Interviewer: The target is a rhodanese-like domain-containing protein from the Asgard group, possibly just one domain of it.

Target sequence: MSWLIEIISREDLWSKIEKGDKFKLLDVRDTPDYKREHIVGALHVLIAKMDKKNLKKLLSEDDLIITYSKDVDCPASGIAAVKLQNLGYKNVLRYRGGWQEWKNSNLPTE

Starting nanobody: EVQLVESGGGLVQPGRSLTLSCAASGFTTSGIPMGWYRQAPGKQRELVAAIIFDVTNYADSVKGRFTISRDNAKNSIYLQMNSLRPEDTALYYCAAERPGYVDLDYWGQGTQVTVSS

Computed backbone of the complex, before any changes:
């Protein structure tokens, strides 16, 4: 069943990190939360700062991009994913489980 | 109990317009990712339009012709379909992300849109 935005599971995200796959992981939570602790390798992008000029500094249009936010109920990762698609980024996935699921699973953070 | 009830489907001639409505009950739609899907006979179900707050996205085949919107006061989303084509003939479903569950959605029963001469 297709979702509004294609979703990647915790297991598949961890597999990509563990295998060293090439992708961009975007944390769209508030700055204090990102600075305190985030998923290993995540870049911080505020939704309010998502525009083509700012994103070109971090992303190529062909990148596989994965967004995440606070938890399963937070829509921010979906908002970010749709904004990215509207800006021409074609390979966007949403990690809906977010920070809370990752942290509760004791997976790597920084 | 959650319900999504679609309405506004019907038989129309090519080039005409229809507005689909999806009324939600049992939850508040504000902030919930929602969308319209369609399934034509013999084809797989496909996303037509999505809305999360004010951010919208559309399938390429409907861009410029269809508009999704949300009315928080009526707890509803809408699909304005302009310049309808025979290829838009399908059963149209409303869908919403289920709070607390990553892999489950709420779905309506669907409303039929038929575009024919």

Where do they meet?

Designer: The site includes the target's N-terminal stretch around Trp3 and Leu4, a helical face from Pro75 to Asn86, and Arg94 and Arg96. Numbering is sequential along each chain, with no antibody scheme. All structures and outcomes here are computed predictions, untested by experiment.

Interviewer: The first trial is G100N/Y101F/L104I, in the binder's CDR3 loop. Gly100 and Tyr101 make backbone hydrogen bonds to target Asp73 and Arg96 respectively, and Leu104 grazes Trp3 and Arg96. What happens?

Designer: Predicted affinity falls relative to the parent, meaning the best design so far. No reliable pose emerges. The loop may need glycine's flexibility, but that replacement isn't isolated.

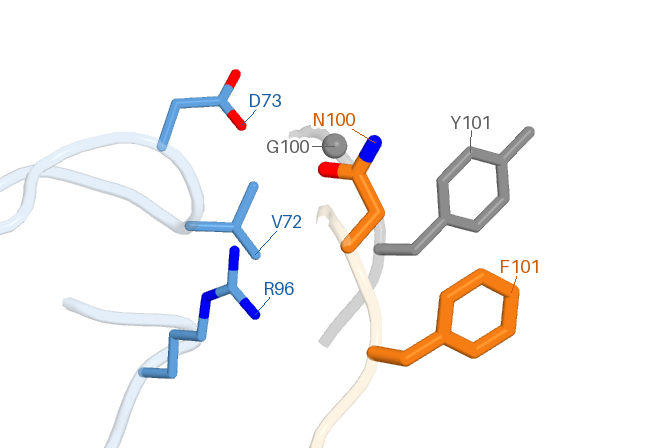
G100N/Y101F near target Val72, Asp73 and Arg96, with old side chains gray, new ones orange and target residues blue. Only one of the repeated predictions is pictured each time, with dashes for its possible hydrogen bonds; only those that persist from model to model count as bonds in the text.

Interviewer: What about I52L/E97D? Ile52 in CDR2 rests on the target helix at Gly78 and Ile79. Glu97 in CDR3 lies against target Trp3 and Arg96 and forms salt bridges with Arg94 and Arg96.

Designer: This is a poorer predicted binder, with an uncertain placement. Altered branching at 52 may spoil the helix fit, though the shorter acid could contribute.

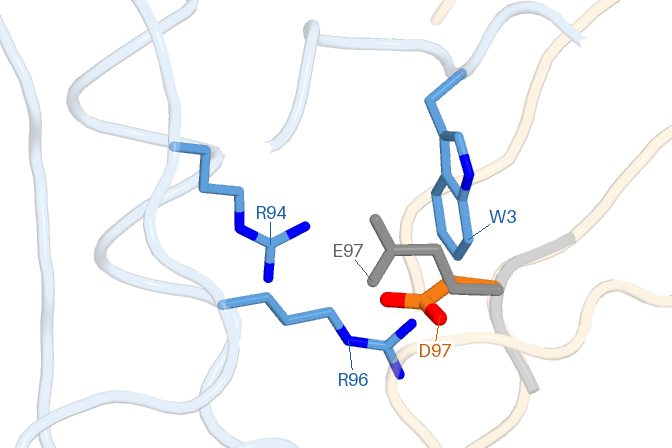
E97D laid onto the parent's pose, with target Trp3, Arg94 and Arg96.

Interviewer: And E97Y alone, replacing that salt-bridging glutamate?

Designer: Predicted affinity falls, and the pose is unresolved. Tyrosine probably costs the charge pairing with the target's arginines.

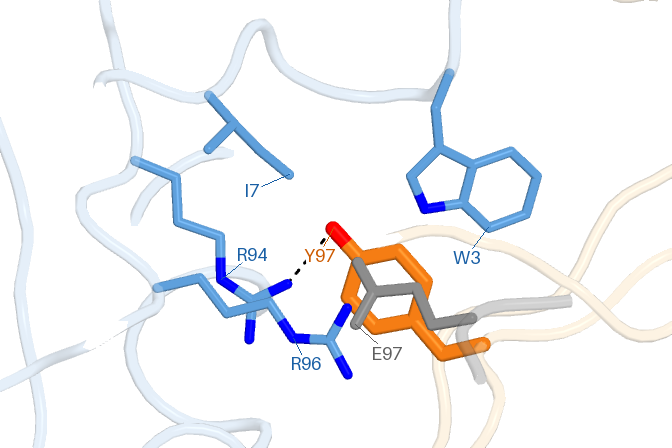
E97Y with target Trp3, Ile7, Arg94 and Arg96.

Interviewer: Next is P33L/F53K/D105I. Pro33 in CDR1 skims target Leu4 and Arg94, Phe53 in CDR2 covers Pro75 and Ile79, and Asp105 in CDR3 meets Trp3.

Designer: That gives a better predicted binder, which becomes the parent. Leu33 packs against target Trp3, Leu4 and Ile5, while Lys53 and Ile105 keep their predecessors' partners. Binder Ile52 gains contact with Pro75, and framework Tyr37 loses its hydrogen bond to Trp3's backbone. More nonpolar surface against the target's N-terminal stretch plausibly helps, but no single replacement can take credit.

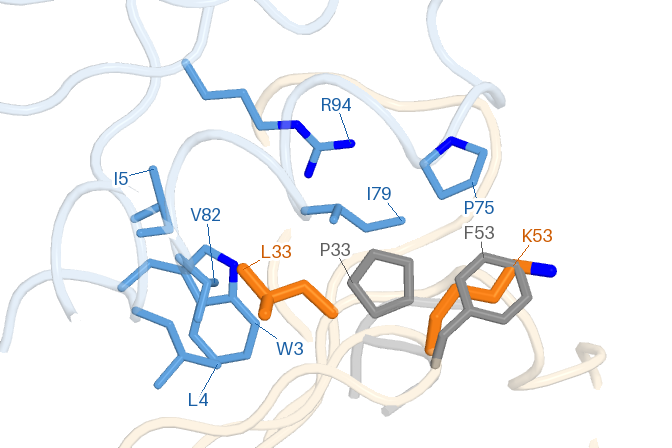
P33L/F53K with target Trp3, Leu4, Ile5, Pro75 and Ile79.

Interviewer: How does A95R/I105V fare? Both original CDR3 residues sit against target Trp3.

Designer: Predicted affinity falls sharply, leaving no dependable pose. A long, charged arginine may crowd the tryptophan, and valine may cover it less well.

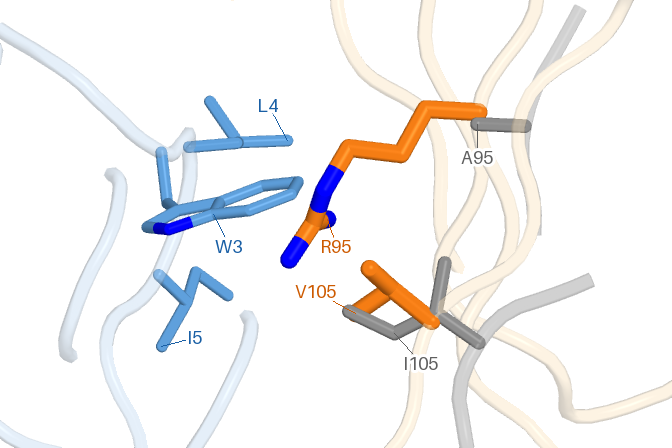
A95R/I105V beside target Trp3, Leu4 and Ile5.

Interviewer: V55W changes a CDR2 valine that touches Val82 and Lys83 on the target helix.

Designer: It is a far poorer predicted binder and cannot be placed reliably. The indole is probably too large for a spot that suits valine.

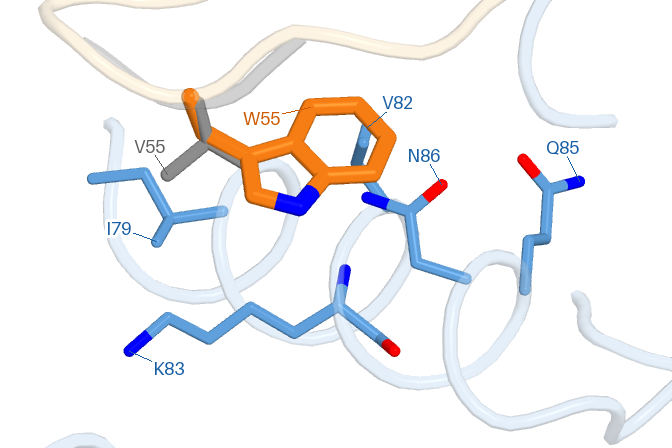
V55W laid onto the parent's pose, near target Val82, Lys83 and Asn86.

Interviewer: Then L33W/I105F? Leu33 contacts target Trp3, Leu4 and Ile5, and Ile105 contacts Trp3.

Designer: There is a large fall in predicted affinity, with no clear pose. Both positions stay hydrophobic, so size or shape is the likelier problem at one or both.

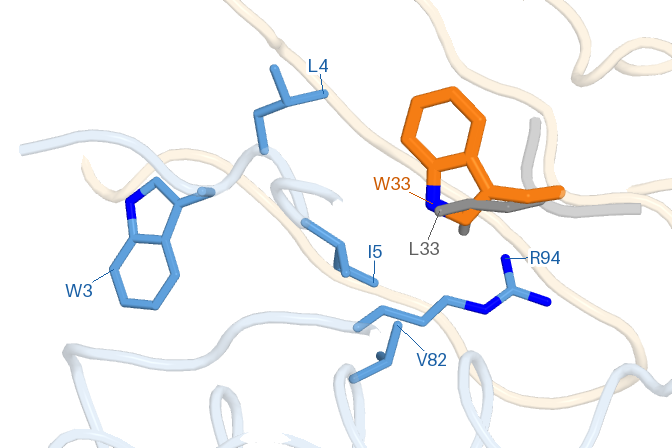
L33W among target Trp3, Leu4 and Ile5.

Interviewer: E97W returns to the glutamate beside target Trp3, Arg94 and Arg96. What follows?

Designer: A much poorer predicted binder, without a trustworthy pose. Like tyrosine, tryptophan adds bulk and removes a charge that the arginines appear to favor.

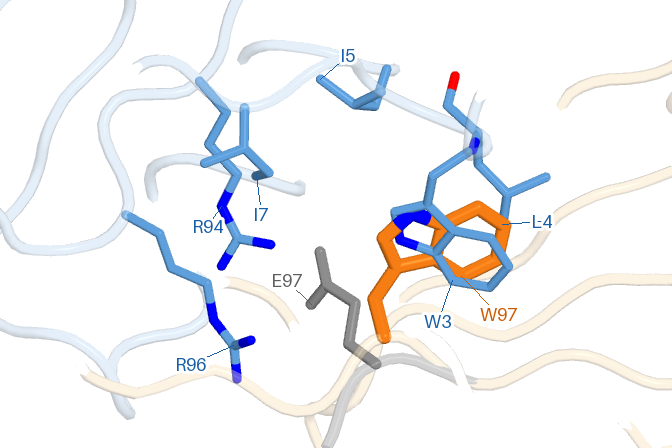
E97W laid onto the parent's pose, with target Trp3, Arg94 and Arg96.

Interviewer: Consider M34F/K53M/Y101W. Met34 in CDR1 brushes target Trp3, Lys53 lies on Pro75 and Ile79, and Tyr101 bonds through its backbone to Arg96.

Designer: Predicted affinity is about the same, so the parent stays. The new residues keep those contacts. Position 34 is marginal, a backbone bond needn't depend on the ring at 101, and phenylalanine, lysine and methionine all offer nonpolar carbons at 53, which may explain the tolerance.

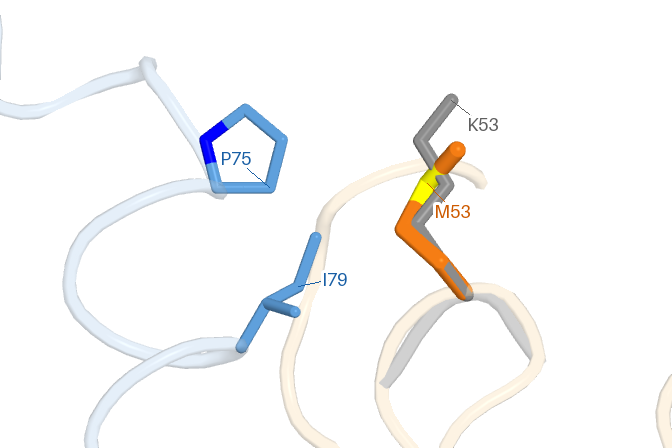
K53M against target Pro75 and Ile79.

Interviewer: What of L33D/G35K/A95V? Leu33 lies along target Trp3 to Ile5, Gly35 in CDR1 just reaches Trp3, and Ala95 packs against it.

Designer: Predicted affinity falls steeply, and no pose is convincing. Putting charges against this hydrophobic stretch is probably costly, as extra bulk at 35 and 95 may be.

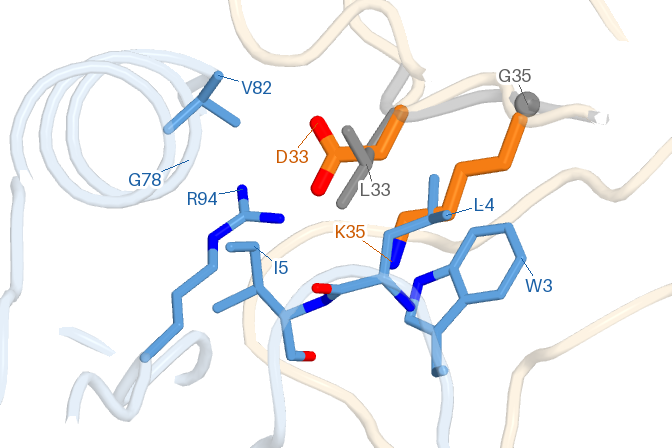
L33D/G35K laid onto the parent's pose, near target Trp3, Leu4 and Ile5.

Interviewer: And I32T/E97Y/I105N? Ile32 in CDR1 lightly touches target Arg96, Glu97 pairs with Arg94 and Arg96, and Ile105 rests on Trp3.

Designer: The variant is a far poorer predicted binder, its placement unsettled. E97Y is already unfavorable alone in the starting design, and exchanging isoleucines for polar residues may add to that.

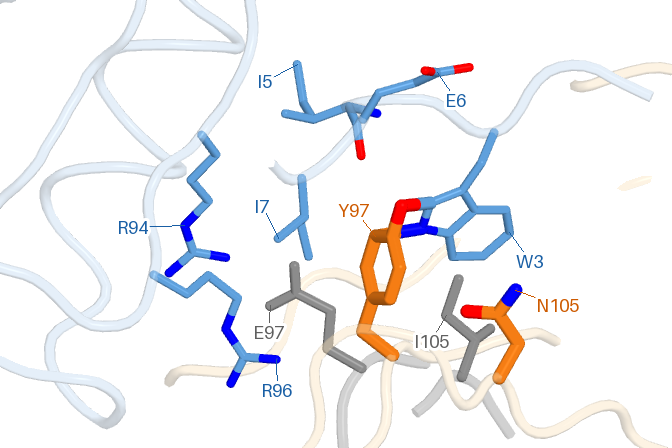
E97Y/I105N with target Trp3, Arg94 and Arg96.

Interviewer: A50I replaces a CDR2 alanine that touches target Leu4.

Designer: Predicted affinity rises, and this becomes the parent. Ile50 keeps Leu4 and also reaches target Ile5, suggesting that it fills spare hydrophobic space.

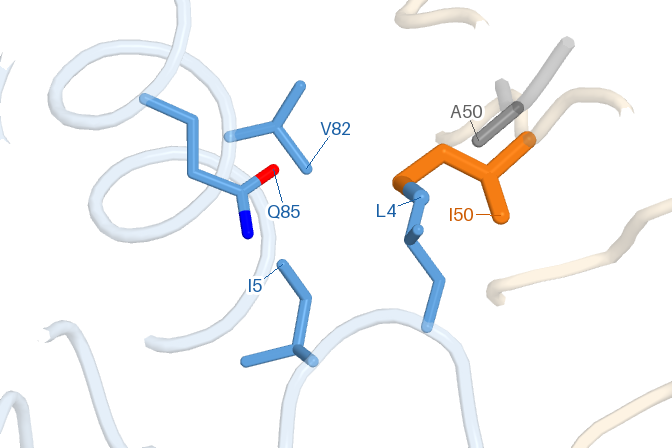
A50I with target Leu4, Ile5, Val82 and Gln85.

Interviewer: Now I52T/E97D. Ile52 sits on target Pro75, Gly78 and Ile79, while Glu97 still meets Trp3 and the arginines.

Designer: Predicted affinity falls a long way, with no reliable pose to inspect. The smaller, polar threonine may cover the helix poorly, but this trial can't separate the replacements.

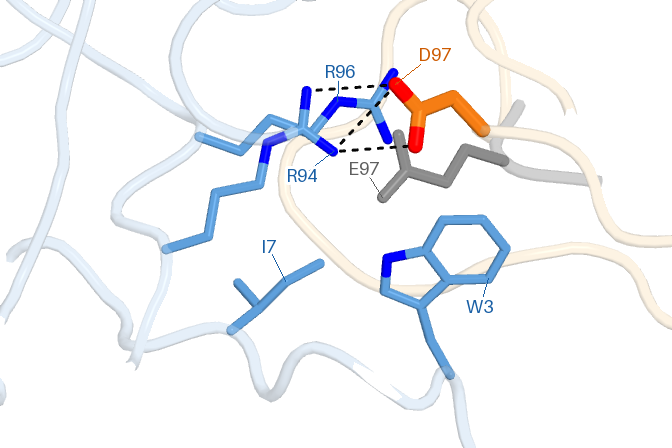
E97D near target Trp3, Ile7, Arg94 and Arg96.

Interviewer: What does N57Y do? That CDR2 asparagine hydrogen-bonds to target Gln85.

Designer: It makes a much poorer predicted binder whose pose is uncertain. Tyrosine may be too long to keep a polar contact at this end of the helix.

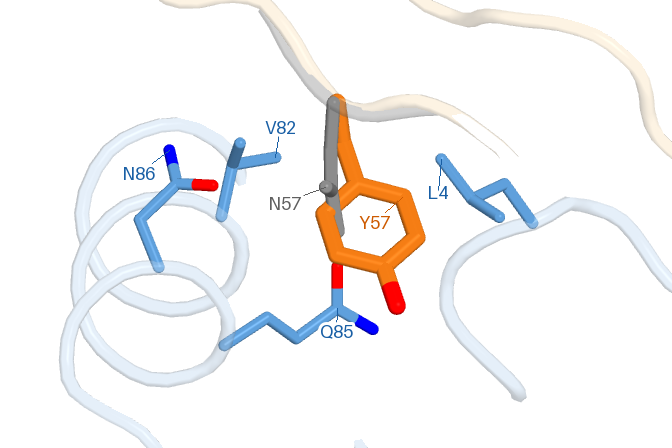
N57Y laid onto the parent's pose, near target Val82, Gln85 and Asn86.

Interviewer: Take E97D/L104G. Glu97 has its salt bridges and its packing against target Trp3 and Arg96, while Leu104 only grazes Arg96.

Designer: This is a better predicted binder, and both replacements carry forward. Asp97 keeps the Arg94 salt bridge and Arg96 packing, but not the Arg96 bridge or Trp3 packing. Gly104 skims Trp3. Binder Tyr37 and Gly100 lose hydrogen bonds to Leu4 and Asp73 respectively, and binder Val102 leaves Val72, so the contacts don't explain the gain. The earlier E97D variants may suffer from their replacements at 52, or aspartate may need Gly104.

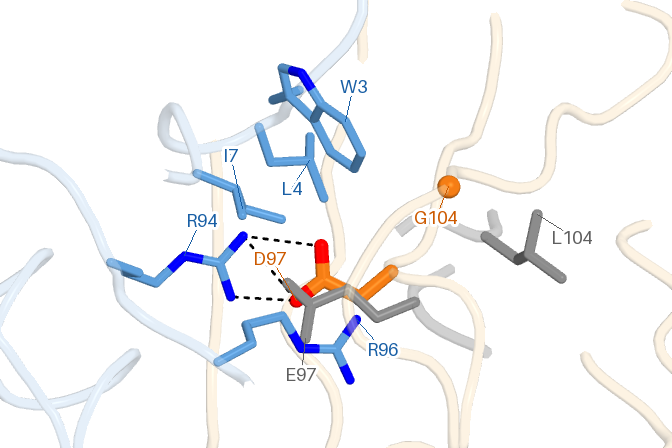
E97D/L104G with target Trp3, Arg94 and Arg96.

Interviewer: And G100L? The glycine now makes only glancing contact with target Val72, Asp73 and Arg96.

Designer: Predicted affinity falls heavily. Leu100 finds no stable partner. Binder Asn57 gains a hydrogen bond to Asn86, but Ile50 loses target Ile5, and target Arg96 loses Asp97's packing and Tyr101's backbone bond. Together with the G100N variant, this suggests that glycine permits a loop shape the interface depends on.

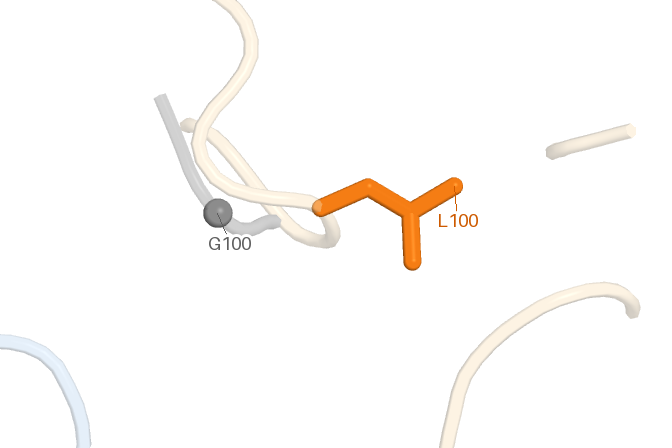
G100L with the parent laid onto the new pose, and no target residue near enough to draw.

Interviewer: Which design is best overall?

Designer: The one carrying P33L/A50I/F53K/E97D/L104G/D105I. It is a far better predicted binder than the start, with a confidently modelled interface.

Final sequence: EVQLVESGGGLVQPGRSLTLSCAASGFTTSGILMGWYRQAPGKQRELVAIIIKDVTNYADSVKGRFTISRDNAKNSIYLQMNSLRPEDTALYYCAADRPGYVDGIYWGQGTQVTVSS

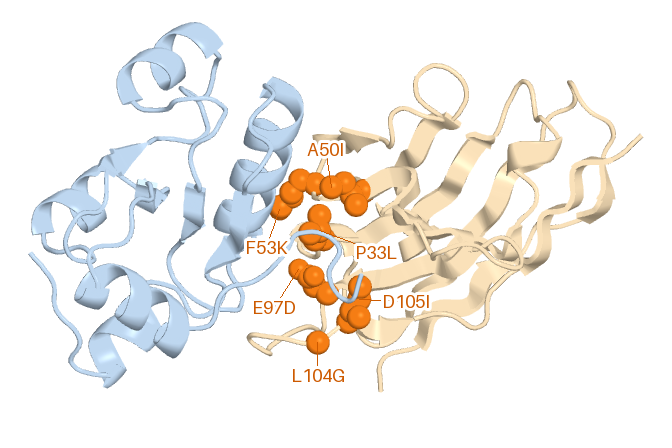
The final complex, with the target pale blue, the binder pale orange and side chains that differ from the start as orange spheres.

Interviewer: So what does this target want from a binder?

Designer: The predictions favor medium-sized aliphatic side chains against its Trp3, Leu4 and Ile5. Binder Leu33, Ile50 and Ile105 supply them, although only Ile50's benefit is isolated, and Tyr37 hydrogen-bonds to the target backbone there. Along the target helix, they favor binder Ile52, a compact Val55 and a small polar Asn57, with Thr56 bonding through its backbone and position 53 more tolerant.

Facing the target's arginines, they favor an acid at binder position 97, best as aspartate together with Gly104. Binder Arg98 and Tyr101 hold target Arg96 through backbone bonds, probably helped by Gly100. They disfavor aromatics at 55, 57 and 97, and leucine at 100. Combined replacements also caution against changing Ile52, or bringing charge or large rings to 33, 35, 95 and 105 around the target's Trp3.